How does an antibody grip a surface crowded with charged side chains, many of them acidic, and crossed by a loop of exposed backbone? That is the problem posed by this site on the UPF0434 protein NCAST_36_00620, from Mycobacteriales. Every structure and outcome here is a computational prediction, not an observation.

Here is the target: MAHESTIDATLLGLLACPQDKGPLQLVRTEADASVLYNPRLRRAYPIDNGIPVLLVDEARDVGEAEHEFFTAQS

And here is the starting antibody Fv: VH: QVQLQQWGAGLLKPSETLSLTCAVYGGSLRDAIWSWIRQPPGKGLEWIGEILSSGSTNYNPSLKSRVTMSVDTSKNQFSLKVSSVTAADTAVYFCARQGLTRTAIEVWGKGTTVTVSS VL: QSVLTQPPSASGTPGQRVSISCSGSSSNIASYKVWWYQQLPGTAPKLLIFDTNKRPSGVPDRFSGSKSGTSASLAISGLRSEDEADYYCAALDDKDRAKVFGTGTKVTVL

This is the structural model for those sequences.
């Protein structure tokens, strides 16, 4: 499966969670899709055609098993 | 159009191990979070646990000591074992799928009735 | 263990509005989105509402969801006989690090 990174390190450093204003992690789902993850609130924000969707209503809540999968990537 | 087909032994004696398998059609195990949920006769739904295709798990704390889930990626299947069963484990057991874009379990198997005799 | 509390039953006549409450806590409903299931007799649950207030394709707009604080609500407007079913809320819970279901509500149509 092809891997694509749509968020460079400089942009990532400028992004903040719209809910708590804290930093986000660039992680991959098991399907190798990139998402922006808030491990404090357990929120994953989609990246749509390379564009972060940093809207509280568009985030999904991340359960414990997937949280462990995301945090193991760092 | 993901579909789930589940099977396993439906009648057990106390102390035996419940073992159920769920096959996934129309999608890959890595595309979702896979769950088992049970429903005792005339009662509500109880979440048992979930597994990723990587093998990462999370279990209901009240059942955790007796529950093991596993995946078989070559067969596109996931499984549930519940050890040391009693009559309290009598229920319909459902396998289910939660996609990676929503916060909800969205596709359910048809259920397997498991009866633990006394 | 955390539990989401629903009334055991609710009823209405065809055309009426029925609401079902789902009471939780700061560790679940206040922190996380709520989803709802319809379970017709003898069948598996079917997703009715996700992300608190959104409907999957094929679910009529007479079903709606909301939450406020530690409570969520499912409303069924224009009640029909085919809505006679059990309804369950669900959410993530931080206290138990689990997914939790509501106790269930049986909706009866006159």

Numbering runs sequentially along each chain. Each step alters the working design, our best so far, and is judged against it.

We begin with heavy-chain Thr103 to Ser and light-chain Asp94 to Asn. The threonine rests against target Asp61 and hydrogen-bonds to its backbone; light-chain Asp94 has no lasting contact. In silico, affinity improves, and both changes stay. The serine keeps the bond without the packing, and the asparagine finds no steady partner. Removing negative charge may suit this acidic target, but we cannot credit either change alone.

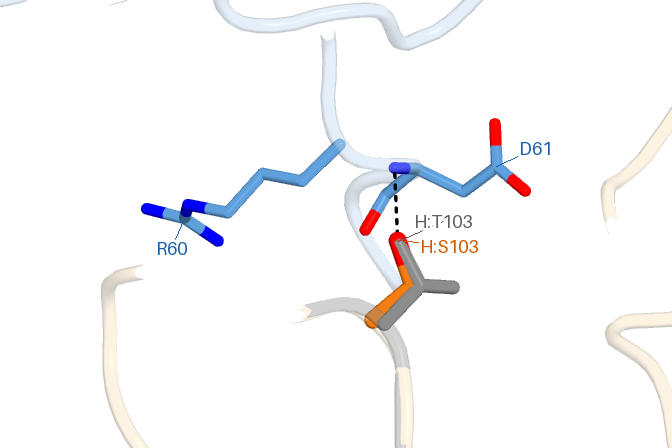
Heavy-chain Thr103 to Ser, with the old side chain gray, the new one orange, and target Arg60 and Asp61 blue. Only one of the repeated predictions is pictured each time, with dashes for its possible hydrogen bonds; only those that persist from model to model count as bonds in the text.

Next come heavy-chain Ser56 to Arg and light-chain Leu92 to Ser. The original serine hydrogen-bonds to target Ala65's backbone, while the leucine lies against target Asp61 and Gly63. As for this pair, predicted binding ends up far worse, so we drop it. The arginine reaches target Glu68 and Phe69, but the new serine holds on to nothing. Lost leucine packing is a plausible cause, though the arginine may contribute.

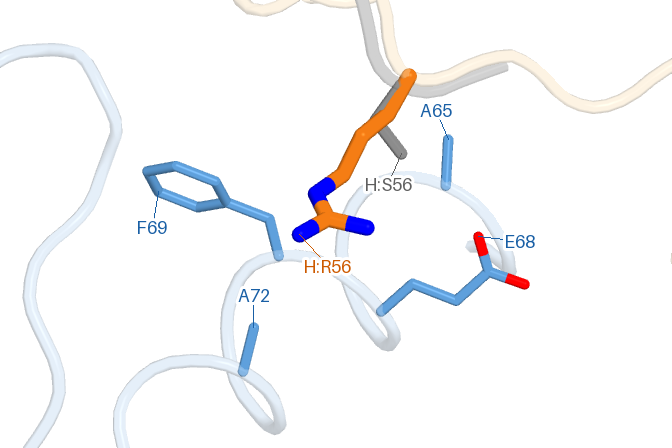
Heavy-chain Ser56 to Arg, with target Ala65, Glu68, Phe69 and Ala72.

Now take light-chain Tyr32 to Phe, where the ring leans on target Asp61. Applied to the working design, this change favors predicted binding, and we keep it. The ring contact persists, and light-chain Arg97 gains packing against target Glu64. Perhaps the hydroxyl was shedding water without earning a hydrogen bond in return.

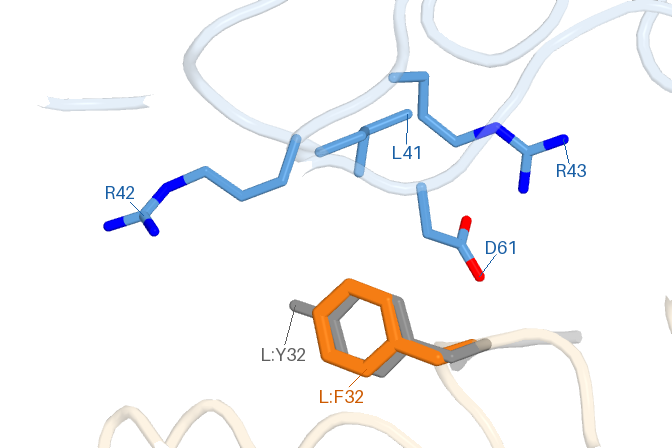
Light-chain Tyr32 to Phe, with target Leu41, Arg42, Arg43 and Asp61.

Light-chain Leu92 to Ser returns alone, replacing the side chain over target Asp61 and Gly63. By the model's reckoning, this is a far weaker binder, so leucine stays. No reliable bound structure emerges, leaving us no new contacts to inspect. Presumably serine is too small and polar to cover that stretch of loop.

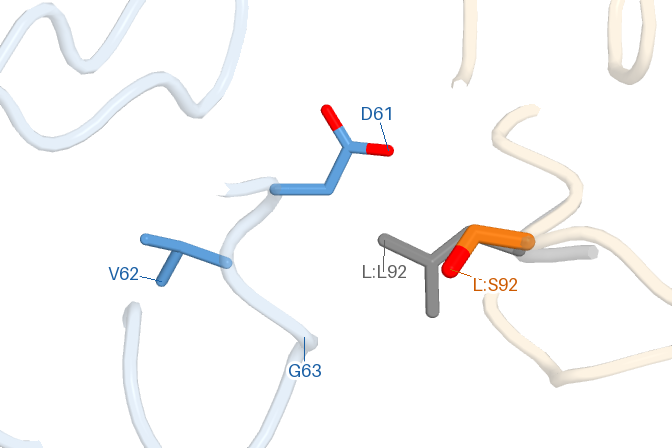
Light-chain Leu92 to Ser, with target Asp61, Val62 and Gly63.

Light-chain Arg97 to Ser replaces a residue that touches target Glu64 and forms a salt bridge with it. Set against the working design, the variant is predicted to underperform, and we discard it. Serine still touches the glutamate, and light-chain Phe32 now meets target Arg42, but the missing charge pair probably matters more.

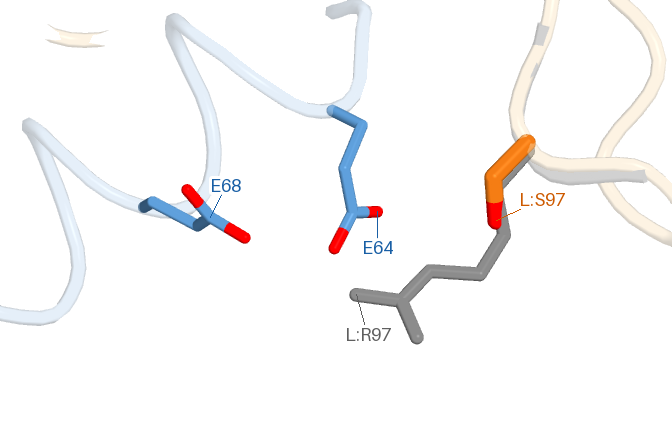
Light-chain Arg97 to Ser, with target Glu64 and Glu68.

Consider light-chain Lys33 to Ala. The lysine side chain hydrogen-bonds to the backbone of target Asp57 and Ala59 and lies along target Asp61, to which its own backbone bonds. In silico, affinity declines sharply, so lysine remains. Of those contacts, alanine retains only the bond to Asp61, and light-chain Asp51 now sits near target Asp57, acid facing acid. Losing a long side chain's coverage may be the main cost.

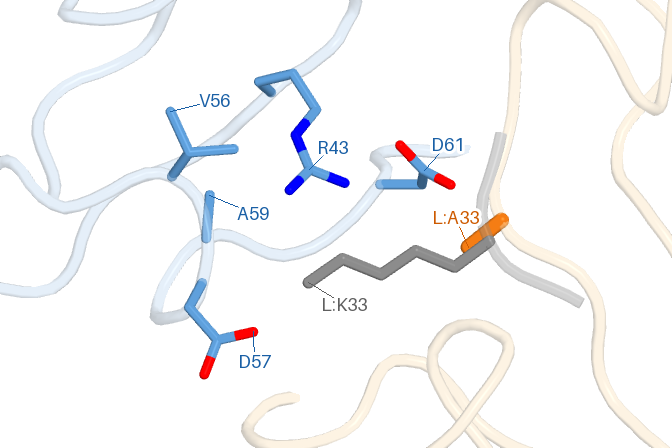
Light-chain Lys33 to Ala, with target Asp57, Ala59 and Asp61.

Heavy-chain Ser56 to Ile revisits the serine bonded to target Ala65's backbone. With this change, the antibody is predicted to bind better, and isoleucine joins the working design. It nestles against target Ala65, Glu68 and Phe69. Covering this partly nonpolar helix face seems worth more than the hydrogen bond it replaces.

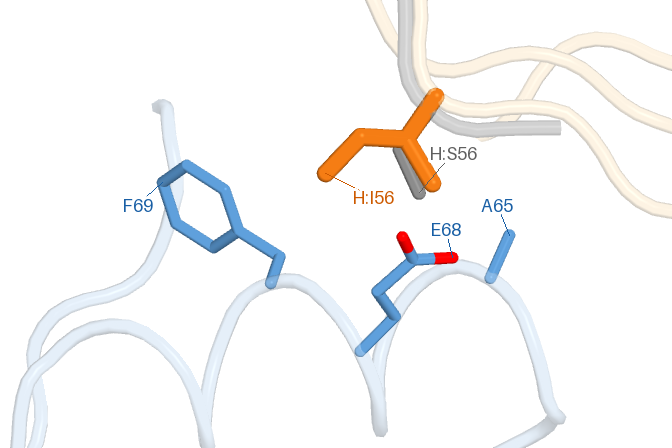
Heavy-chain Ser56 to Ile, with target Ala65, Glu68 and Phe69.

Heavy-chain Ile56 to Phe then puts a ring on that same patch. Applied to the working design, it disfavors computed binding, and we retain isoleucine. The ring touches target Glu68, Phe69 and Ala72 but leaves Ala65, suggesting that shape counts as well as hydrophobicity.

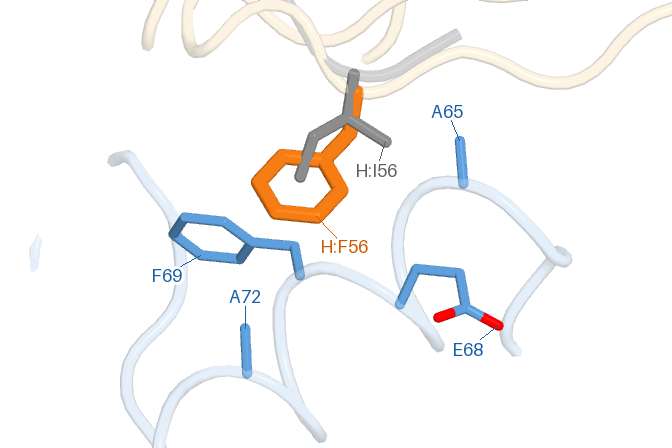
Heavy-chain Ile56 to Phe, with target Ala65, Glu68, Phe69 and Ala72.

Heavy-chain Asp31 to Thr alters a residue that only grazes target Ala31. By the model's reckoning, the variant binds about as well, and the working design stands. Threonine is just as peripheral, which probably explains the indifference.

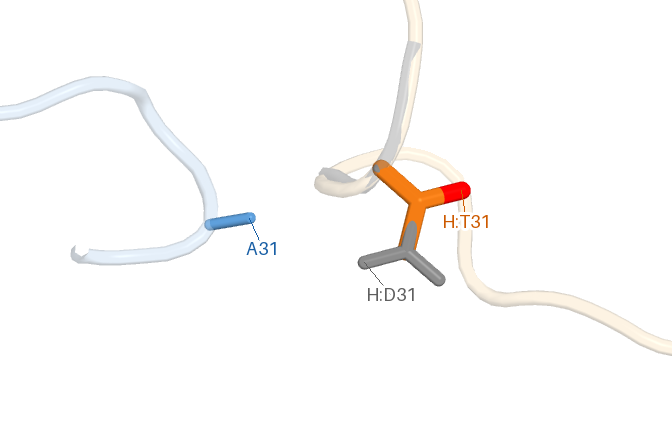
Heavy-chain Asp31 to Thr, with target Ala31.

The next step pairs heavy-chain Arg30 to Gln with heavy-chain Thr57 to Met. The arginine rests on target Glu30, hydrogen-bonds to its backbone, and pairs backbone to backbone with target Ala31; the threonine brushes target Ala65 and Glu68. This variant is predicted to fall short of the working design, so neither change survives. Glutamine keeps those contacts except the bond to Glu30, while methionine remains marginal. That lost bond may be responsible, but the changes are not separated.

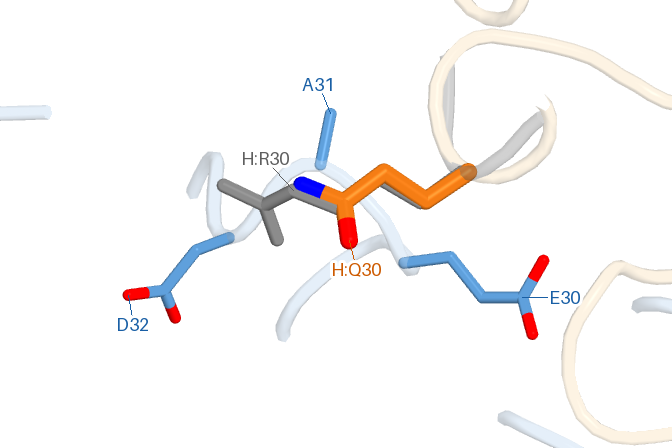
Heavy-chain Arg30 to Gln, with target Glu30, Ala31 and Asp32.

Heavy-chain Leu52 to Ile reshapes a side chain lodged among target Glu30, Ala65 and Phe69. In silico, affinity is on par with the working design, which keeps leucine. Isoleucine touches the same residues, although heavy-chain Asn58 slips off target Ala65. Either isomer apparently fills the space.

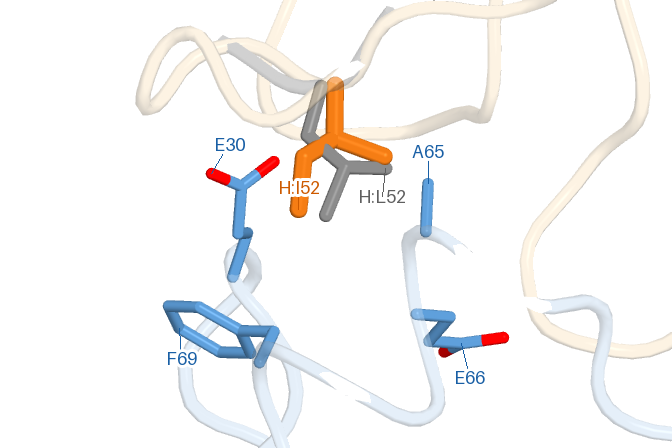
Heavy-chain Leu52 to Ile, with target Glu30, Ala65, Glu66 and Phe69.

Now we combine heavy-chain Ile56 to Arg, on target Ala65, Glu68 and Phe69, with light-chain Phe32 to Tyr, on target Asp61. As for this combination, modelled binding ends up worse, and we set it aside. Tyrosine preserves the ring contact, but arginine leaves target Ala65, whose backbone also loses a hydrogen bond with heavy-chain Glu50. Each change removes a residue that helped earlier, so both may contribute.

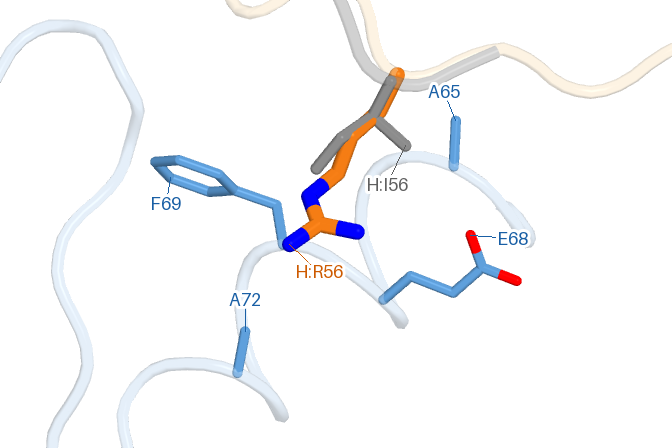
Heavy-chain Ile56 to Arg, with target Ala65, Glu68, Phe69 and Ala72.

Light-chain Lys33 to Met replaces the side chain bonded to the backbone of target Asp57 and Ala59. Applied to the working design, it is predicted to be neutral and is not adopted. Methionine gives up those bonds but lies against target Asp61, keeping its backbone bond there. Recall alanine: the comparison suggests that length and packing can stand in for the charged tip.

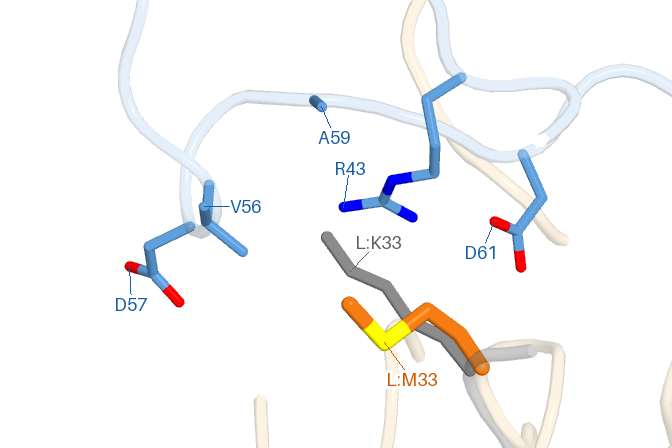
Light-chain Lys33 to Met, with target Asp57, Ala59 and Asp61.

Light-chain Phe32 to Glu exchanges the ring resting on target Asp61. By the model's reckoning, this is a much weaker binder, so phenylalanine stays. Glutamate makes no stable contact, light-chain Asp51 ends up near target Asp61, and heavy-chain contacts with target Ala31, Ala65 and Glu66 are lost. Missing ring packing and charge repulsion probably unsettle the wider interface.

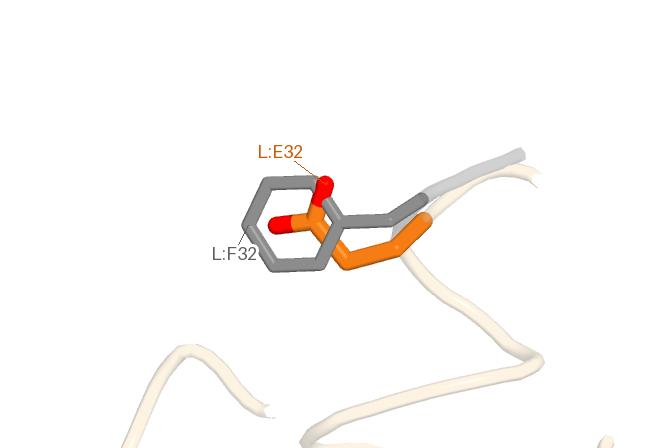
Light-chain Phe32 to Glu, with the old binder laid onto the new pose and no target residue near enough to draw.

Heavy-chain Ile33 to Tyr enlarges a residue touching target Glu66. The variant is expected to underperform the working design, and we leave it behind. Tyrosine packs and hydrogen-bonds at target Gly63 and Glu66, yet heavy-chain Leu52 leaves target Phe69, and bonds to the backbone of target Ala65 and Asp57 disappear. The larger ring seems to gain contacts at other residues' expense.

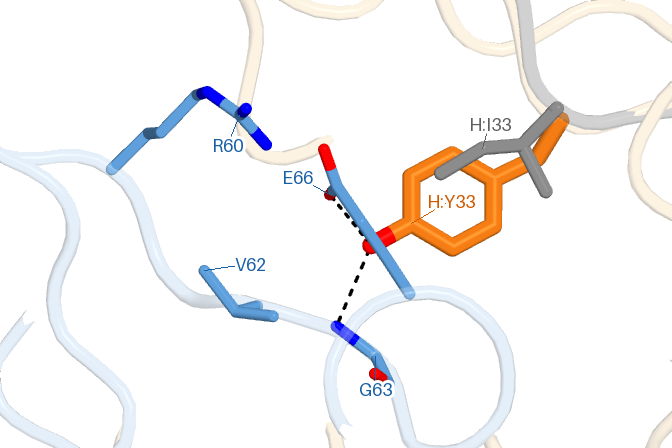
Heavy-chain Ile33 to Tyr, with target Arg60, Val62, Gly63 and Glu66.

Take heavy-chain Ile56 to Ser together with light-chain Lys33 to Tyr. Isoleucine covers the target helix, while lysine bonds to target Asp57, Ala59 and Asp61. In silico, affinity declines, and neither change is kept. Serine trades helix packing for the bond to target Ala65. Tyrosine hydrogen-bonds to target Arg43, Val56, Ala59 and Asp61, but light-chain Ser31 loses its bond to target Arg43, and light-chain Lys54 its salt bridge to target Asp57. Losing isoleucine could explain the decline, so tyrosine's own effect is uncertain.

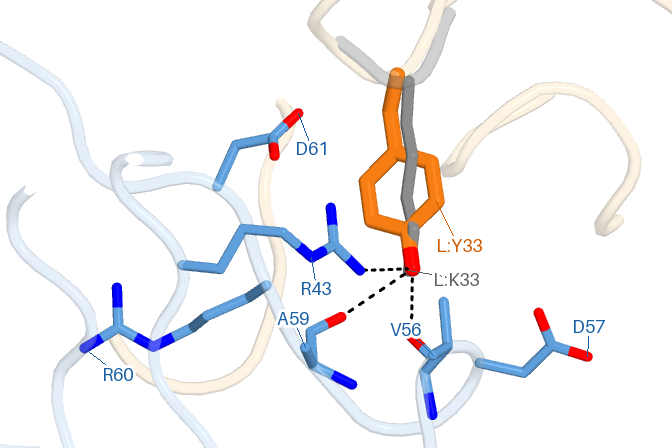
Light-chain Lys33 to Tyr, with target Arg43, Val56, Asp57, Ala59 and Asp61.

The best design overall thus carries heavy-chain Ser56 to Ile and Thr103 to Ser, with light-chain Tyr32 to Phe and Asp94 to Asn. It is predicted to bind far better than the start, through a confidently modelled interface.

Here is its sequence: VH: QVQLQQWGAGLLKPSETLSLTCAVYGGSLRDAIWSWIRQPPGKGLEWIGEILSSGITNYNPSLKSRVTMSVDTSKNQFSLKVSSVTAADTAVYFCARQGLTRSAIEVWGKGTTVTVSS VL: QSVLTQPPSASGTPGQRVSISCSGSSSNIASFKVWWYQQLPGTAPKLLIFDTNKRPSGVPDRFSGSKSGTSASLAISGLRSEDEADYYCAALDNKDRAKVFGTGTKVTVL

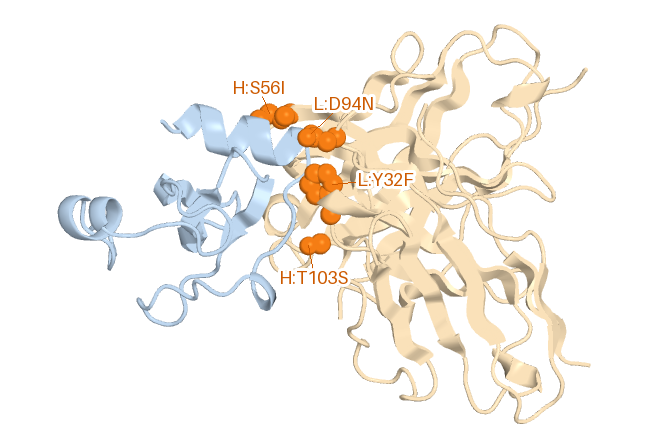
The final complex, with the target pale blue, the binder pale orange, and side chains that differ from the start as orange spheres.

So what does this target want? On its helix around Ala65 and Phe69, the predictions favor branched nonpolar side chains: isoleucine at heavy-chain 56, and leucine or isoleucine at heavy-chain 52. Around target Asp61, they favor coverage by light-chain Phe32, light-chain Leu92, and a long residue, lysine or methionine, at light-chain 33. They also favor light-chain Arg97 opposite target Glu64 and, less certainly, heavy-chain Arg30 beside target Glu30. Heavy-chain Ser103 and light-chain Asn94 are supported only as a pair.

The predictions discourage small residues at light-chain 33 and 92, an acid at light-chain 32, and bulky rings at heavy-chain 33 and 56, where new contacts come at the price of existing ones.